Target, the CRISPR system Cms protein Csm2 from Faecalibacterium: MAGWNDNGHSYGGGGYNNNRSGYNNSYSGNRSGSGSYNSRSSYGQQNELPPEITPKKVPEDYVDEAERIMRSLMSQPKKVTTSKIRNLLSLVTDIYNEENIRTEEKLRPESVVKLNLMRVRVAYECGRDNRDDTVKTFVRQTNLLEYLKGISDDRADLIRFAHYMEALVAFHCYFSSKEG

Starting minibinder, 66 residues: NDEDDFLEEEEEFGEKTRYERYEFRQIMDQAKELHKNGEISDEVYKKLAKEAKKLWRMVVKIAKSQ

Co-folded model of the target and the binder:
């Protein structure tokens, strides 16, 4: 008499497990390398604060990524403006100019501080405009905060991040100049 | 108390900017530590503080407009 089969003789367990989608450059599953992140790291601490931003590396094919993202963003009814994107790009320009002429692997300590300030600024641009969410959508879909955090003190990653932002601006201009 | 005094100022919108003030304090504490350790010069530290102060003023301005 002790039957306790829930409505799910099957809980969909077969459907959830271990797809092969990757995180950054793969499409399926959670197999991108360091074991099973699914259960722990993605859960984070959410009671009082939003989850921490997961650092990511700007991919080698960042120009293709910029094109795909801007094609998608510029097809939406509400579009981020060129001036808003250029304001965000300007935050990295001075750091880039100072670091691009160096050959060391690590950023100068002051550049790391400037990147932390930039991340705060970008986060505020996302969170402070309740009436216009185009900046939040842009930042979210381009992974800007994740890529910023992923730079850490790596000079090459800063340079690639700056080139990624330049590509985003370029494709924004390209898709803004429509074809009849 | 030095180049980060702008964070200690009581603001009319202080409660609205409480979390932001904490973030800026952490960043300025990092810059102070680098300066004390000799990893950045006095001139570089002052420039970083000036940049942080400009950003803080913008944050406060946005809070006022909400």

The site was a helical stretch of Csm2 running from P109 to R128. Two binder helices lay against it, with F24, I27, A52 and L55 gathered around the target's L117. Residues numbered above 100 belong to the target, and the rest are the binder's unless stated otherwise. All structures and changes in binding were computed, and none was checked by measurement.

The starting design served as the first lead. The candidate with L48A and V59A was predicted to be a much weaker hit. L48 had rested against E110, V113 and K114, and V59 against Y124. The mutant could not be placed reliably, perhaps because alanine left gaps at both ends of helix 2.

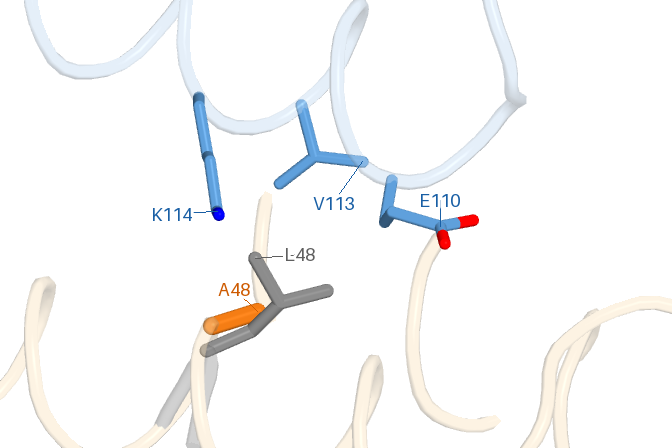
L48A beside E110, V113 and K114, with the old side chain gray, the new one orange and target residues blue. In every panel, a dashed line is a polar contact in that particular model; only those that persist from model to model count as bonds in the text.

The I40N, Q66S mutant looked like a large step backward in predicted binding. Loop residue I40 had grazed P109 and E110, while Q66 hydrogen-bonded to N130 and the backbone of R128. Asparagine is more polar than isoleucine and serine has less reach than glutamine, but no dependable pose emerged to show which mattered.

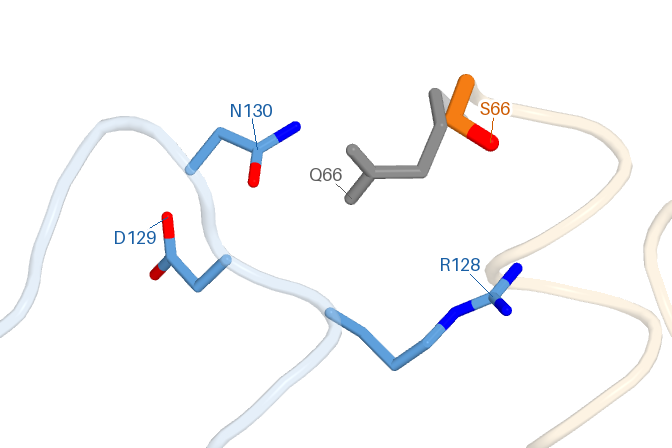
Q66S near R128, D129 and N130.

E51Y with A52F appeared to impair modelled binding severely. E51 had only brushed K114, and the small A52 sat against L117. Two aromatic rings may have crowded this spot, though the mutant's placement was too uncertain to tell.

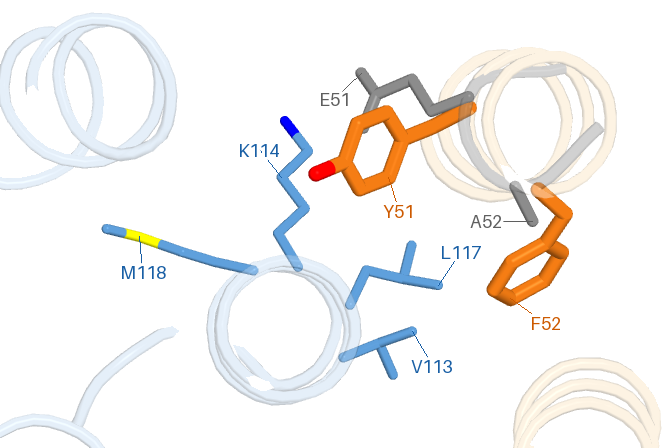
E51Y and A52F near V113, K114, L117 and M118.

The candidate with E20M and I40K was a far weaker predicted hit than the current lead. E20 had leaned on Y124, and I40 had lain at the edge of P109 and E110. Lysine might in principle pair with E110, but no credible complex formed in the model.

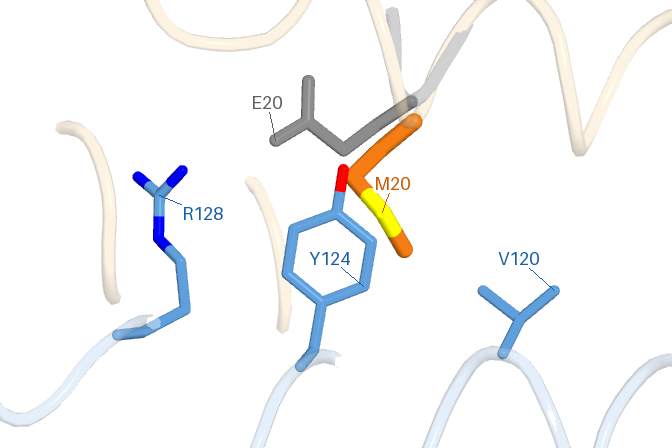
E20M near V120, Y124 and R128.

The L48A, A63V mutant looked like a major setback in the predictions. A63 had no lasting target contact, whereas L48 spanned E110, V113 and K114. The pose was again unresolved. Two losses sharing L48A suggested that the leucine's bulk mattered, although it was never changed alone.

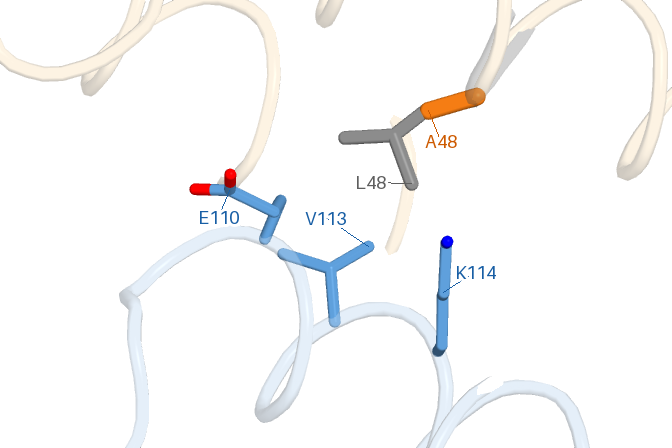
L48A against E110, V113 and K114.

E20S with I40Q appeared to weaken predicted binding sharply. Serine shortened the side chain that had met Y124, glutamine put an amide beside P109 and E110, and no trustworthy pose resulted. Each polar replacement of I40 had now fared badly, hinting at a need for nonpolar character there, but each had come with a second mutation.

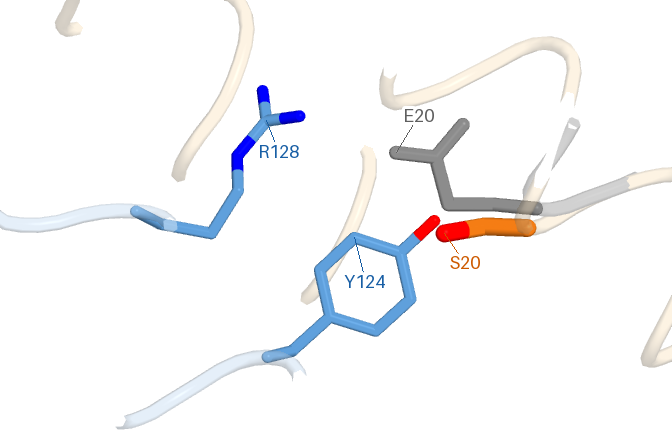
E20S near Y124 and R128.

The candidate with E8D and L34Y was predicted to be a much stronger hit, and became the current lead. Position 8 made no steady contact with either side chain. L34 had touched P109, and Y34 covered both P109 and V113, plausibly because a broad ring suits this nonpolar patch. The pose shifted, bringing A31 onto V113, Y19 onto the target's P50, and R18 into a hydrogen bond with the backbone of the target's N47. The contacts of M58 with R121 and Q66 with N130 were lost.

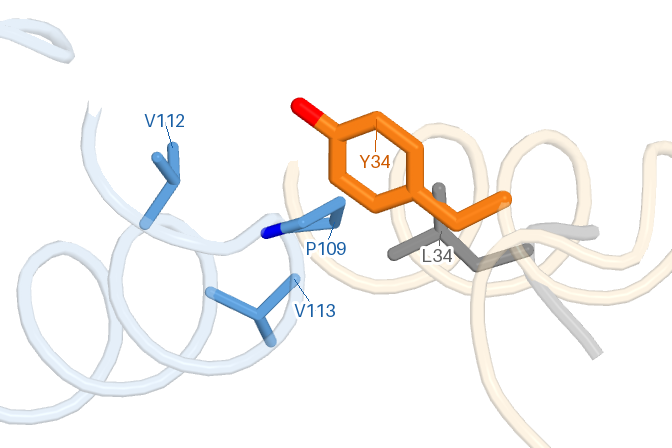
L34Y beside P109, V112 and V113.

The Y19V, Q30V mutant looked like a large step backward in computed binding. Y19 had lain against the target's L49 and P50, but valine held no steady contact. Q30 had hydrogen-bonded to N116, which a valine side chain cannot do, and V30 only skimmed V113. The binder moved and R18 lost its backbone bond. Either mutation could have been responsible.

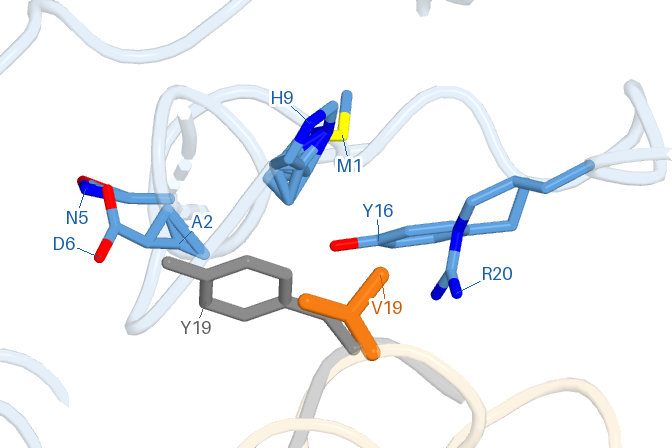
Y19V with the target's M1, A2, N5, D6, H9, Y16 and R20, the old binder laid onto the new pose.

F24L with V44A appeared to impair predicted binding. F24 had pressed on V120, while L24 only grazed L117. V44 had met E110, and alanine lost that contact. The binder took a different pose, possibly because both helices had given up packing surface.

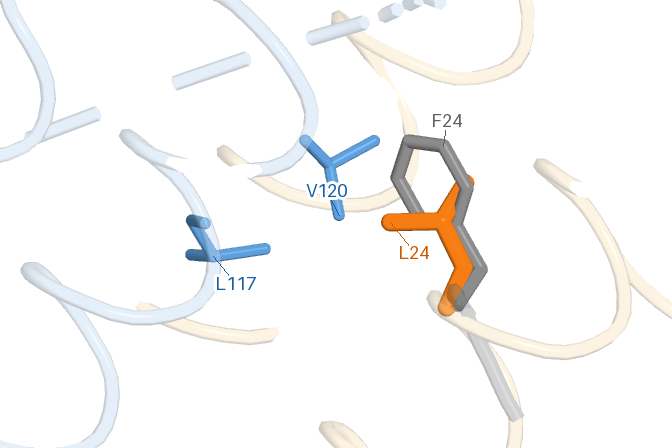
F24L near L117 and V120.

The candidate with F24Y and Y34K was a far weaker predicted hit than the current lead. It added a hydroxyl to the ring beside V120 and replaced the ring over P109 and V113 with a flexible, charged chain. Both put polar groups near nonpolar surfaces, a possible cause that the unresolved pose could not confirm.

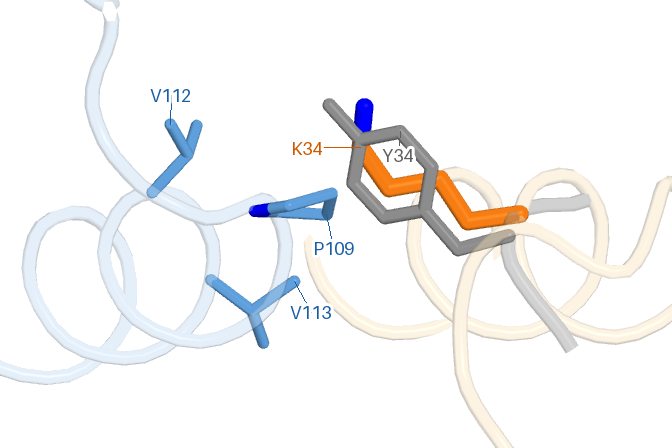
Y34K near P109, V112 and V113.

The E23D, I27L mutant looked much worse in the model. E23 had lightly touched R119 and V120, and I27 fitted against N116 and L117. No convincing pose survived these conservative swaps, suggesting that reach at 23 or branching at 27 mattered.

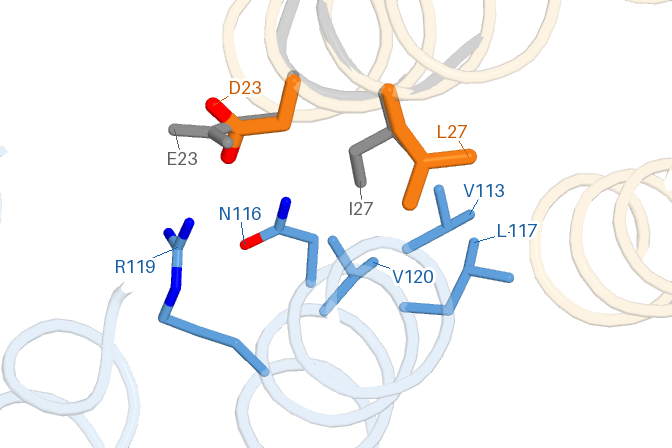
E23D and I27L near V113, N116, L117, R119 and V120.

E15K, F24L and E39L together appeared to improve predicted binding, and were carried forward. K15 gave up E15's faint contact with the target's N47, and L24 again traded packing on V120 for a light touch on L117. L39 settled onto P109, which E39 had only brushed, and leucine seemed the better match for proline's nonpolar ring. In the shifted pose M58 regained R121, while R18 lost its hydrogen bond and A52 its packing on L117. F24L had now featured in both a loss and a gain, so its own effect remained unclear.

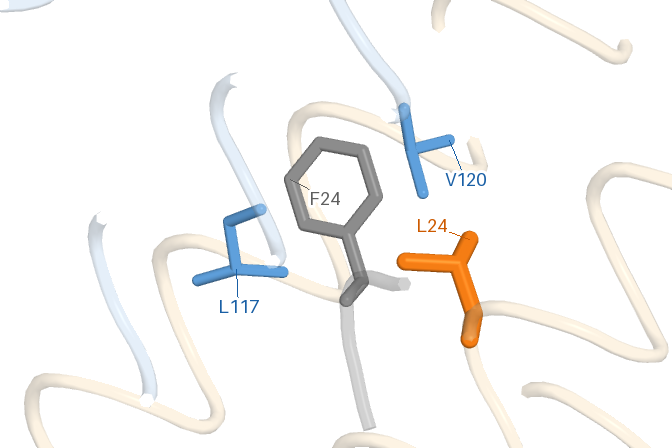
F24L beside L117 and V120.

The candidate with T17V and I62D was a comparable predicted hit, so the current lead stayed. Position 17 had no steady contact before or after. D62 kept I62's packing on Y124, hydrogen-bonded to it and formed a salt bridge with R128, while a shift brought Q30 onto V113. The cost of stripping water from an aspartate may have offset these additions.

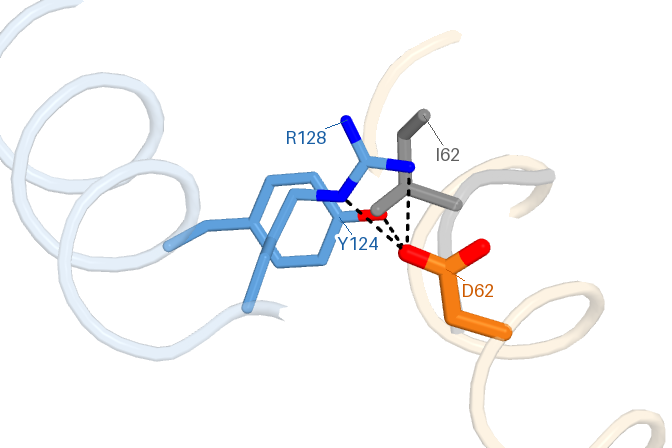
I62D beside Y124 and R128.

The K15P, R18E mutant looked like an improvement in predicted binding, and became the current lead. Neither old residue had a steady contact. P15 just reached the target's Q46, E18 held nothing consistently, and V59 left Y124 as the pose adjusted. The contacts did not explain the gain, though proline and glutamate can both suit the start of a helix.

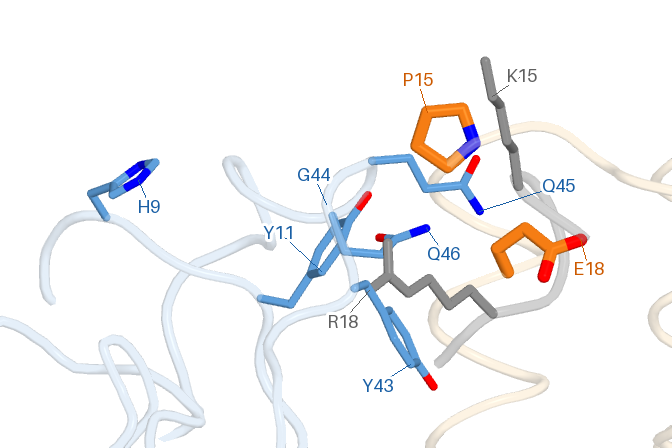
K15P and R18E near the target's H9, Y11, Y43, G44, Q45 and Q46.

Y34L with L39E, restoring both starting residues, appeared to impair modelled binding. L34 kept P109 but lost V113, and E39 made only glancing contact with P109. The shift cost the lead its E23 salt bridge to R119 and its packing of L24 on V120 and A31 on V113, although Q30 gained V113 and V59 regained Y124. This supported the value of nonpolar cover around P109 without separating the two positions.

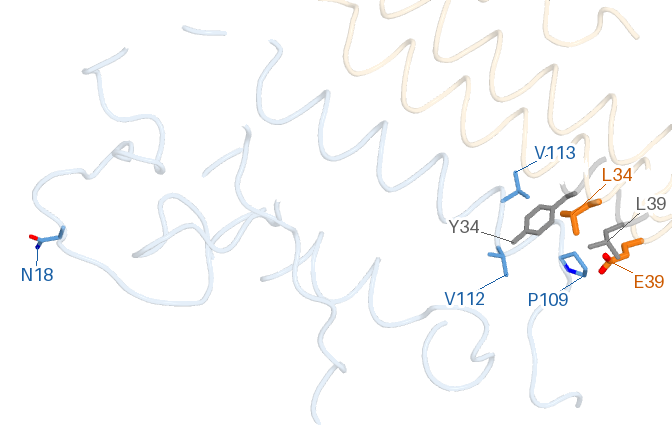
Y34L and L39E near the target's N18, P109, V112 and V113.

The candidate with E20L and A52T was predicted to be comparable to the current lead, and was not kept. E20 had no steady partner in the lead, whereas L20 met the target's W4. T52 firmed up alanine's slight contact with L117, and V59 returned to Y124 in a shifted pose. The extra packing brought no clear benefit.

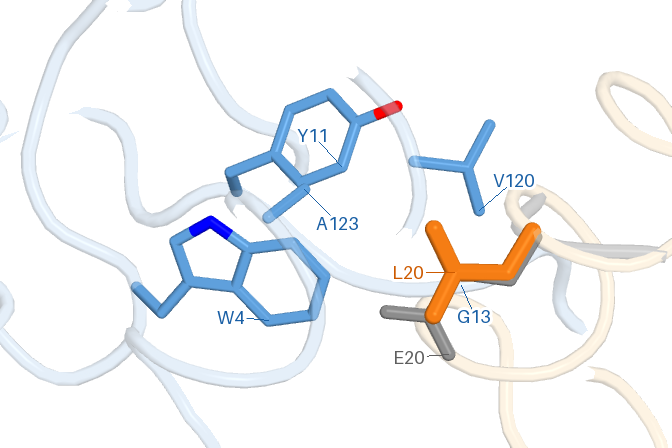
E20L near the target's W4, Y11, G13, V120 and A123.

The best design carried E8D, E15P, R18E, F24L, L34Y and E39L. It was predicted to bind far better than the start, with a confidently modelled interface.

Its sequence was: NDEDDFLDEEEEFGPKTEYERYELRQIMDQAKEYHKNGLISDEVYKKLAKEAKKLWRMVVKIAKSQ

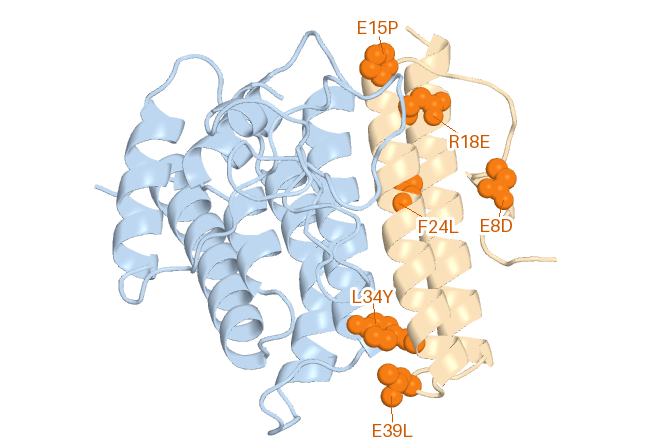
The final complex, with the target pale blue, the binder pale orange and side chains that differ from the start as orange spheres.

Since mutations always came in groups, the lessons for single positions remained inferences. The predictions favored broad nonpolar cover over P109 and V113, from an aromatic ring at 34, leucine at 39 and a small alanine at 31. Hydrophobic I40, V44 and L48 lay along E110, with L48 also reaching V113 and K114. In the middle, I27 met N116 and L117, L24 met V120, and L55 and M58 followed V120, R121 and Y124. Long polar side chains suited the flank, with Q30 bonding to N116 and E23 pairing with R119, while Y19's ring rested on the target's L49 and P50. Position 62 accepted isoleucine or aspartate beside Y124 and R128, and the best design had proline at 15 and glutamate at 18.

The predictions disfavored candidates that trimmed Y19, E23, Q30, V44 or L48, put polar residues at 40 or lysine at 34, swapped I27 for leucine, or placed aromatic rings at both 51 and 52. Added contacts alone did not guarantee better predicted binding.